Client: The target is a DUF695 domain-containing protein from Betaproteobacteria, and the binder is a nanobody.

Target sequence: MQNSIRFFALLGWALLAGHAAADVQPKAPSPVVMVHFDYDEKDTARLRALERRLDRAVKRAGAGELGETELHRDGNDGYLYLYGASADRLYAVARPILKSSGWLTGMEVTLRRDAGAQTFPLRRDGAR

Starting design: QVQLVESGGGLVQPGGSLRLSCAASGRSFLLYWINWVRQPPGKGLEWVSGIHPFFGFTTYADSVEGRFTIIRDNDKKMVYLQMTSLKTEDTAVYYCARTGSSGSDLAYEGQGTQVTVSS

Here is the predicted structure of the unmutated complex.
């Protein structure tokens, strides 16, 4: 059984008081959209096709690019990473492609906005 | 999903220090805020602190800021709460909790870990 507490003002409001540390060297860009998904090696060809489709779509839209996919054998899962200026714009482009991928299950999407981040499930088409 | 188990509670004197541990298991640990919440005797749950494991953002309740530090170790899937300058008011059962699916809830399943600050 899972207990839940409603919790306002914390989510999506992670503090900018985490503080641009003055005078540090710029860090490498981090993704602004992450997609965690179920993955099995039988789906490798499907994953590669999805990666090409996502990367082409976000580049064509001028929204950003897809980074290198991270795969975890021991967990049967993976992460897709999208880089760009706007998580909302990247997600608007990526969402229909993700939902139309019938093999893709267990999707959880993270959107980074400012110093905050929010994560929610995404169901593929036909799972409704 | 991520399953979270708390440990490290104990009896300490006021002004003392203690480190709580939250061991995560399961997938997608990096994506969800991990939080500490506490329940003082005879009171409701109170949010304490949160960290985003992937991005490293941290937040604190006003009552603990400056005294508590939330820390991640992503390789070990651990989150810690380093508590210092403890007060009797910090006496509570502490739970670690992740953000629920709605984005506004906290979800926890552990039994918690008791912290007692007393002379």
């Amino acid at each position: 059984m899972q207990n839940s507490i409603r919790f306002f003002a914390l989510l999506g409001w992670a503090l900018l008081a985490g503080h641009a540390a003055a005078d540090v060297q710029p860090k490498a860009p981090s993704p602004v959209v992450m997609v965690h998904f179920d993955y099995d090696e039988k789906d490798t060809a499907r994953l590669r096709a999805l990666e090409r489709r996502l990367d082409r779509a976000v580049k064509r839209a001028g929204a950003g690019e897809l980074g290198e996919t991270e795969l975890h054998r021991d967990g049967n899962d993976g992460y897709l990473y999208l880089y760009g200026a706007s998580a909302d714009r990247l997600y608007a482009v990526a969402r229909p492609i993700l939902k139309s991928s019938g093999w893709l299950t267990g999707m959880e999407v993270t959107l980074r906005r400012d110093a905050g981040a929010q994560t929610f499930p995404l169901r593929r088409d036909g799972a409704r | 999903q991520v399953q979270l188990v708390e440990s490290g509670g104990g009896l300490v004197q006021p002004g003392g220090s203690l480190r709580l541990s939250c061991a995560a298991s399961g997938r997608s640990f990096l994506l969800y805020w991990i939080n500490w919440v506490r329940q003082p005797p005879g009171k409701g749950l109170e949010w304490v602190s949160g960290i985003h494991p992937f991005f490293g953002f941290t937040t604190y309740a006003d009552s603990v800021e400056g005294r508590f530090t939330i820390i991640r170790d992503n390789d070990k899937k651990m989150v810690y709460l380093q508590m210092t300058s403890l007060k009797t008011e910090d006496t509570a059962v502490y739970y670690c909790a992740r953000t629920g699916s709605s984005g506004s809830d906290l979800a926890y399943e552990g039994q918690g870990t008791q912290v007692t600050v007393s002379s």

How does this design sit?

Consultant: All structures and binding effects here are computed predictions, not laboratory measurements. Numbering runs sequentially along each chain, without an antibody scheme.

Binder L31 lies against the target's strands at H36, Y79, E108 and T119. Binder R27 forms a salt bridge with target D38, and binder Y32 hydrogen-bonds to target E108. The binder's H52, F54 and F55 cover target P31, M34, Y81, R112 and A117, while its residues 105 to 109 meet the target's N-terminal loop.

Client: What does F57I+T59V+D105W+Y108N do to the binder?

Consultant: Predicted binding is much weaker, so the start remains the incumbent. No reliable pose emerges. The mutations remove D105's salt bridge to target R6 and the rings resting on target G116, N3 and I5, but their effects cannot be separated.

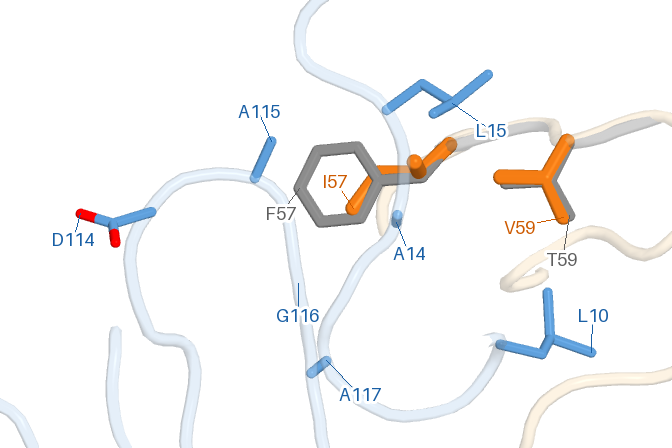
F57I+T59V is overlaid on the earlier pose near target L10, A14 and G116, with old side chains gray, new ones orange and target residues blue. The close-ups each come from a single predicted structure, whose polar contacts are dashed; a bond that most other predictions lack is treated as absent in the text.

Client: And S28G+Y108M?

Consultant: Predicted binding is about the same, and the incumbent stays. Position 108 loses its backbone hydrogen bond to target N3 and its contact with target I5. In the shifted pose, binder R27 gains a salt bridge to target D77, which may compensate.

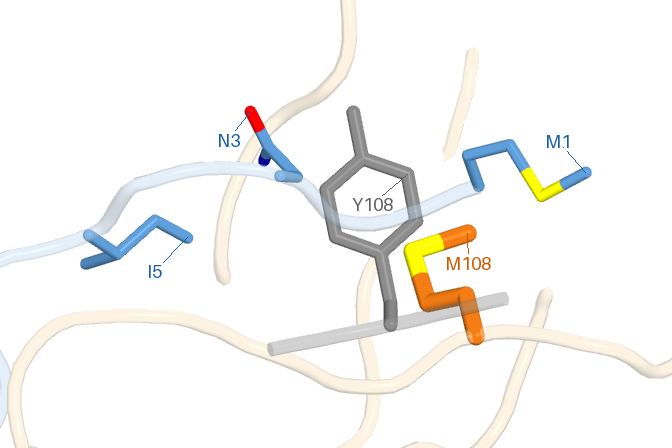
Y108M is shown with target M1, N3 and I5.

Client: What about L31I+F57D+G100S+S102P?

Consultant: This step makes predicted binding much stronger and becomes the incumbent. I31 keeps leucine's contacts and adds target M34. D57 trades contact with target G116 for a salt bridge to target R112, S100 gains hydrogen bonding to the backbone of target T119, and P102 grazes target A117. The pose shifts, and binder D105 loses target R6. Charge pairing and backbone bonding plausibly outweigh that loss, though no mutation can be credited alone.

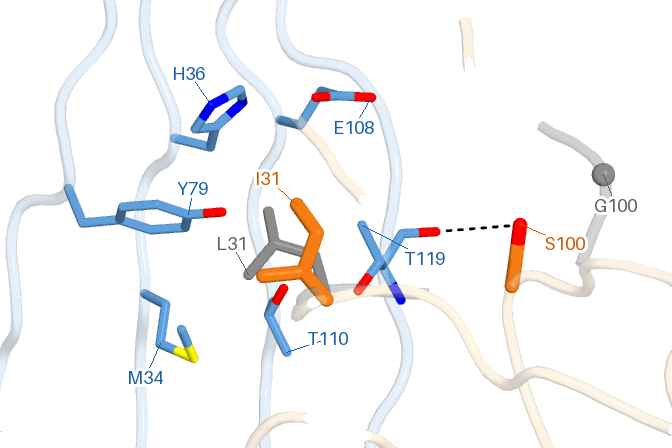
L31I+G100S is shown with target M34, H36, Y79 and T119.

Client: How does I31V+F54M+F55Y+S101M fare?

Consultant: Much weaker binding is predicted. The smaller V31 loses target M34 and E108, M54 loses target Y81, and binder S100 gives up some bonding to target T119. New contacts, including a hydrogen bond from Y55 to target P31, apparently cannot offset the thinner packing.

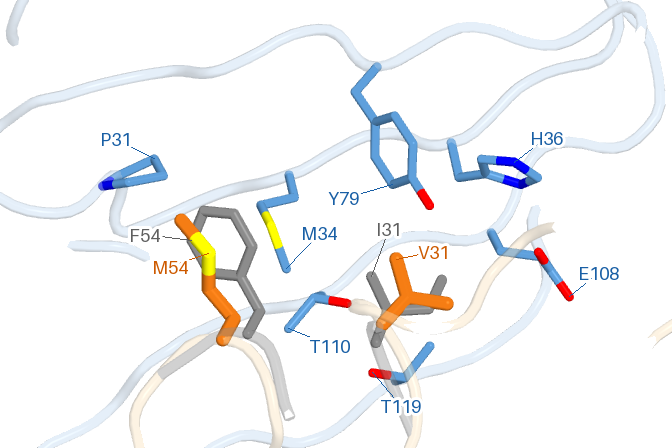
I31V+F54M appears beside target P31, M34, H36 and Y79.

Client: And P102T alone?

Consultant: Predicted binding is much weaker. Proline only brushes target A117, as threonine does target Q118, yet the pose moves and binder S100 loses its hydrogen bonds to target T119. Proline's rigid backbone may hold the loop in position for that pairing.

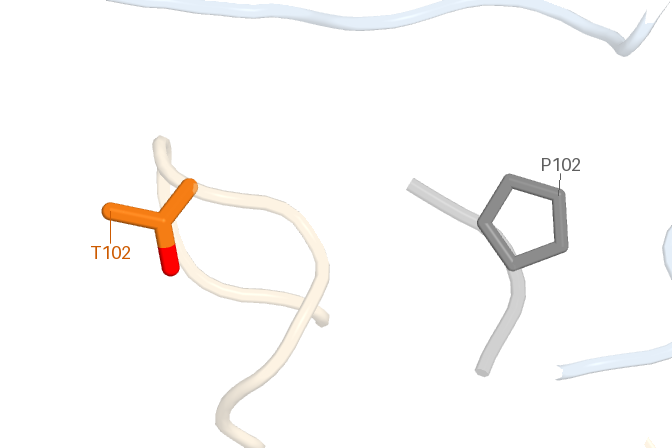
P102T is shown with the old binder laid onto the new pose and no target residue close enough to draw.

Client: What happens with I31E+H52Q+F54W+F55P?

Consultant: The prediction is much weaker binding, with no dependable pose. All these positions previously rested on the target, around its M34, Y81 and A117. Burying a charge near target E108 or reshaping the aromatic loop could each be responsible.

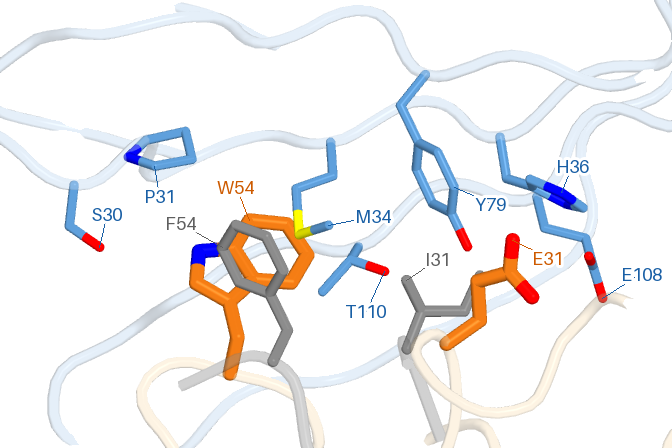
I31E+F54W is overlaid on the earlier pose near target P31, M34 and E108.

Client: And S28G+P102A+S104G+D105G?

Consultant: Binding comes out much weaker in the prediction. G28 cannot make serine's hydrogen bond to target E108, A102 has no steady contact, and binder S100 loses its backbone bond to target T119. G104 and G105 merely skim the target around A9. Added flexibility may explain the shifted pose.

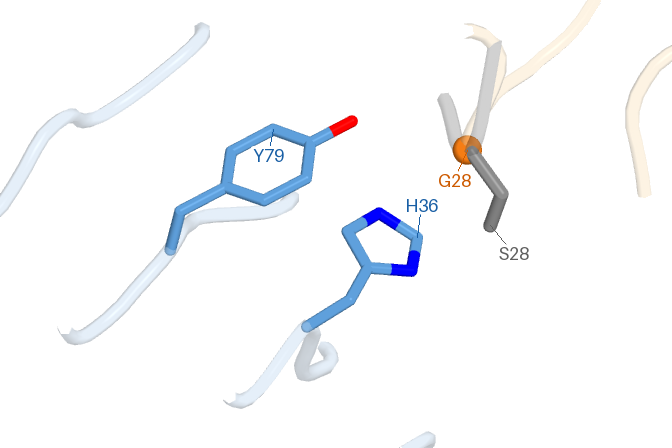
S28G is shown near target H36 and Y79, with the old binder laid onto the new pose.

Client: What does I31T do?

Consultant: It weakens predicted binding. Threonine hydrogen-bonds to target E108 and keeps the backbone bond to target T119, but of isoleucine's packing partners only target H36 remains. Binder Y32 also loses its hydrogen bond to target E108. Nonpolar coverage seems more valuable here than a new polar contact.

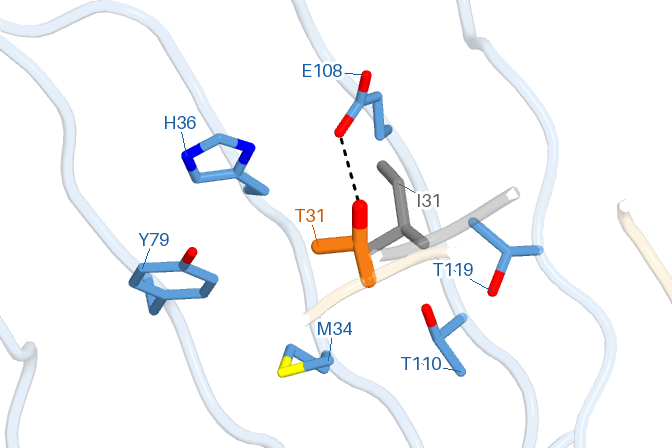
I31T is shown among target M34, H36, Y79 and E108.

Client: And Y32E?

Consultant: Predicted binding is much weaker, and no pose is trustworthy. Tyrosine lay against target E108 and T119 and hydrogen-bonded to the former. Glutamate removes the ring and probably brings like charges together.

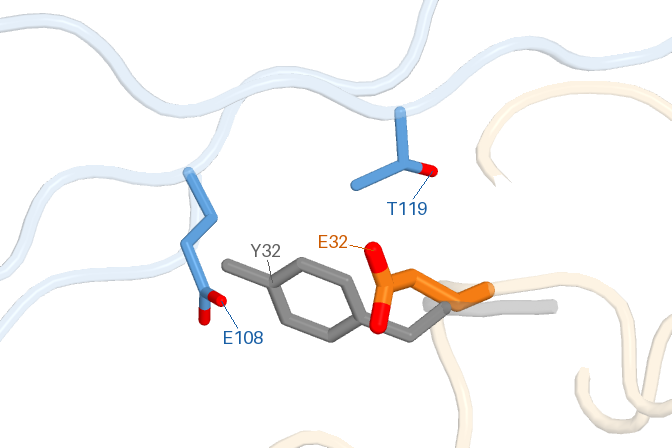
Y32E is shown with target E108 and T119.

Client: What about H52T?

Consultant: Much weaker binding is expected. Histidine rested on target A117, whereas this variant has no settled pose. Threonine may be too short to fill that space.

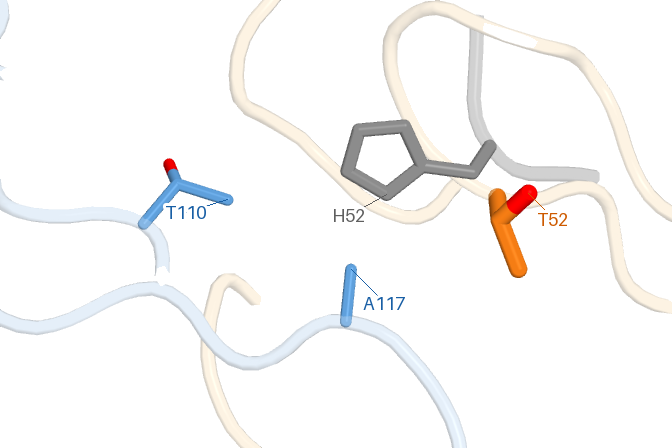
H52T is overlaid on the earlier pose beside target T110 and A117.

Client: And H52W?

Consultant: Predicted binding is again much weaker, without a reliable pose. Tryptophan's double ring may be too large for the space histidine occupies against target A117.

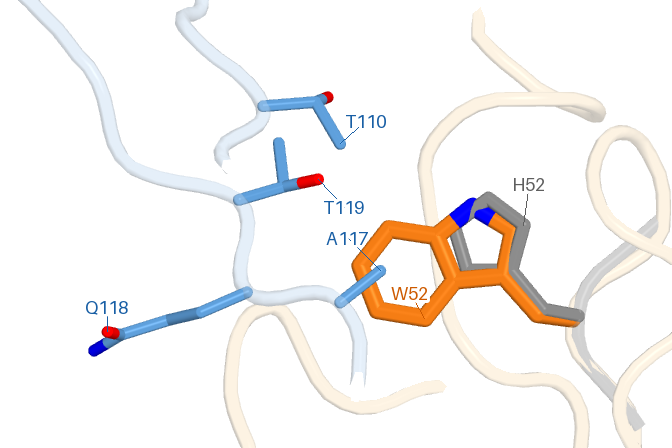
H52W is overlaid on the earlier pose near target T110, A117 and T119.

Client: How does H52F+L106I fare?

Consultant: Predicted binding is stronger, making this the incumbent. F52 keeps target A117 and adds target T110. Where leucine had no steady contact, I106 makes a backbone hydrogen bond with target I5 and touches target F7. The pose shifts, taking binder I31 off target M34. A single ring may suit position 52, given the threonine and tryptophan results, but this step does not isolate it.

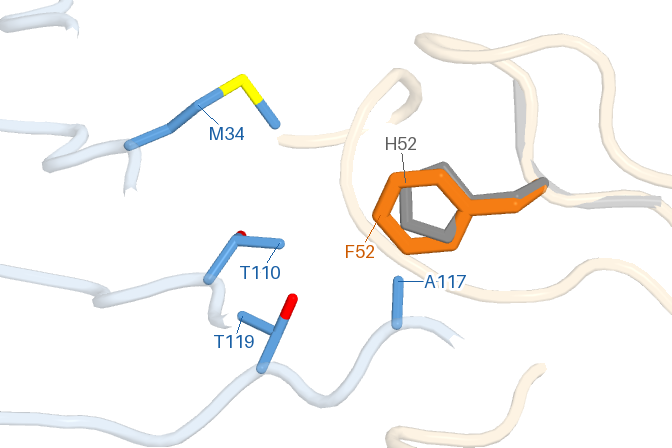
H52F is shown near target T110 and A117, with the old binder laid onto the new pose.

Client: What about T59L?

Consultant: Predicted binding is essentially unchanged, so threonine stays. Position 59 exchanges target W13 for target F8 as the pose moves, and binder D57 also leaves that tryptophan. It looks like an even trade.

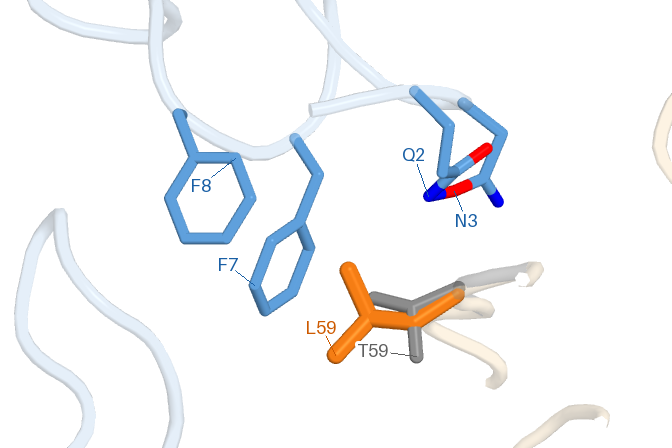
T59L is shown near target F7 and F8, with the old binder laid onto the new pose.

Client: And S100I?

Consultant: The model predicts weaker binding. Isoleucine leans on target Q118, but serine's backbone bond to target T119 disappears, as do contacts elsewhere with target I5 and W13. The branched bulk may keep the backbones apart.

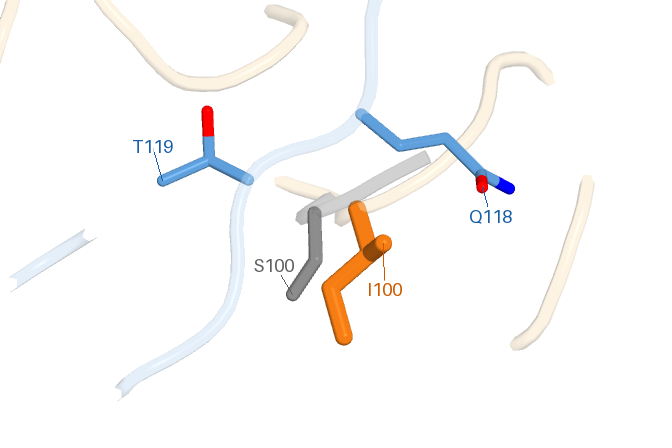
S100I is shown near target Q118 and T119, with the old binder laid onto the new pose.

Client: What does I31Y do?

Consultant: It makes predicted binding much weaker and leaves no convincing pose. Isoleucine fitted among target H36, Y79, E108 and T119, where tyrosine is probably too large.

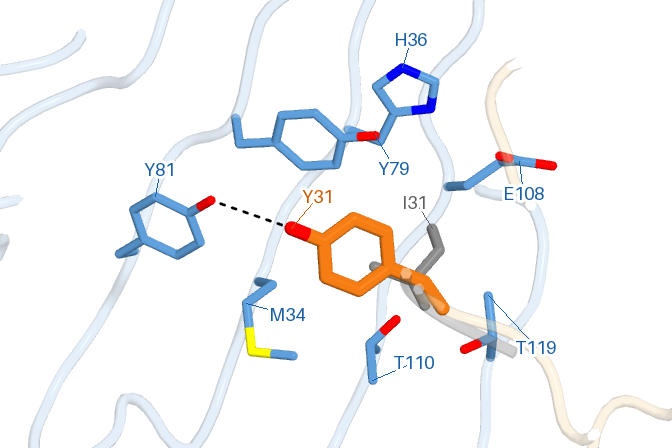
I31Y is shown among target M34, H36, Y79 and Y81.

Client: And R27Y+D57P?

Consultant: Predicted binding is much weaker, with the pose uncertain. Neither replacement can keep the old salt bridges, from binder R27 to target D38 and from binder D57 to target R112. Either loss could matter, as could proline's backbone constraint.

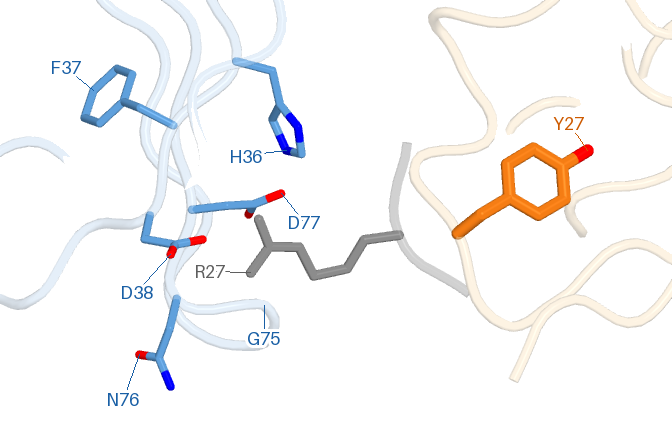
R27Y is overlaid on the earlier pose near target H36, D38 and D77.

Client: What about F55Y alone?

Consultant: Stronger binding is predicted, and this becomes the incumbent. The ring still meets target S30, M34, R112 and A117, while packing against target P31 gives way to a hydrogen bond with its backbone, presumably through the new hydroxyl. The earlier set containing F55Y may have suffered from its other mutations or its different background.

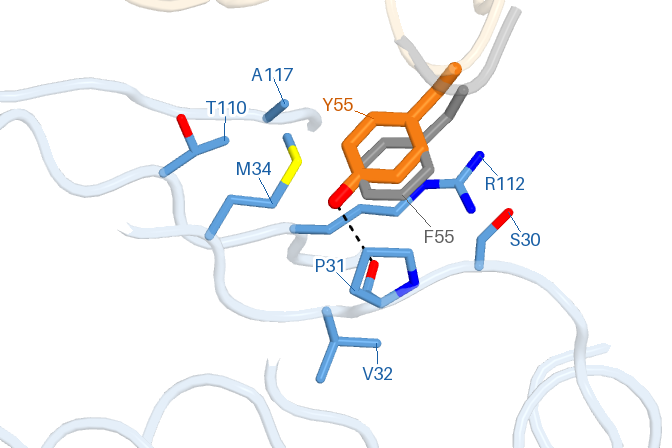
F55Y is shown with target S30, P31, M34, R112 and A117.

Client: And T59P+P102Q?

Consultant: Predicted binding is much weaker. The pose shifts, position 59 loses target W13, and Q102 only grazes the target around G116, where proline had rested. This fits a shaping role for binder P102, though the new proline at 59 could also do harm.

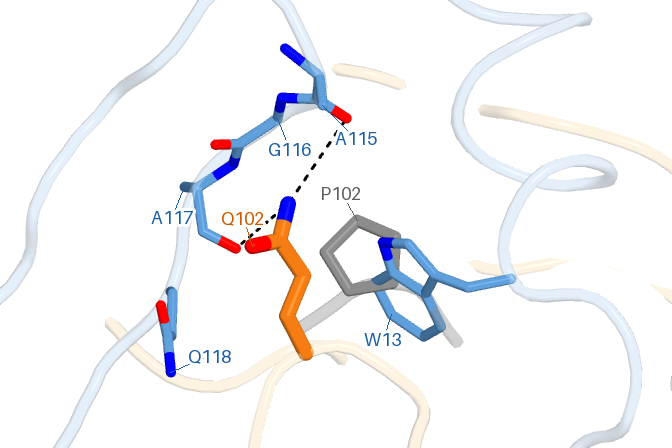
P102Q is shown near target W13, G116 and A117, with the old binder laid onto the new pose.

Client: Which design is best overall?

Consultant: The incumbent carrying L31I+H52F+F55Y+F57D+G100S+S102P+L106I. Its predicted binding is much stronger than the start's, and its interface is modelled with confidence.

Final design: QVQLVESGGGLVQPGGSLRLSCAASGRSFLIYWINWVRQPPGKGLEWVSGIFPFYGDTTYADSVEGRFTIIRDNDKKMVYLQMTSLKTEDTAVYYCARTSSPGSDIAYEGQGTQVTVSS

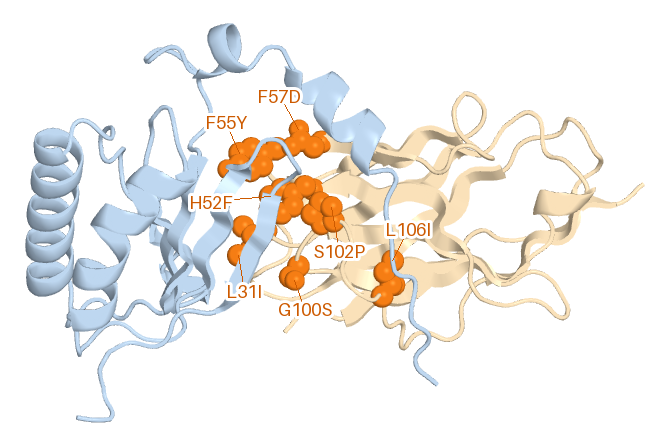
The final complex is shown with the target pale blue, the binder pale orange and side chains that differ from the start as orange spheres.

Client: What does this target want from a binder?

Consultant: The predictions favor a medium-sized nonpolar side chain at binder position 31, against target H36 and Y79, and tyrosine at 32, bonding to target E108. They favor aromatic rings at binder 52, 54 and 55, with tyrosine at 55 to reach the backbone of target P31. A small residue at binder 100 and proline at 102 appear to support backbone pairing with target T119. Binder R27 and D57 complement target D38 and R112, although neither is tested alone.

The predictions argue against polar or oversized residues at binder 31, negative charge at 32, threonine or tryptophan at 52, branched bulk at 100, and replacing the proline at 102.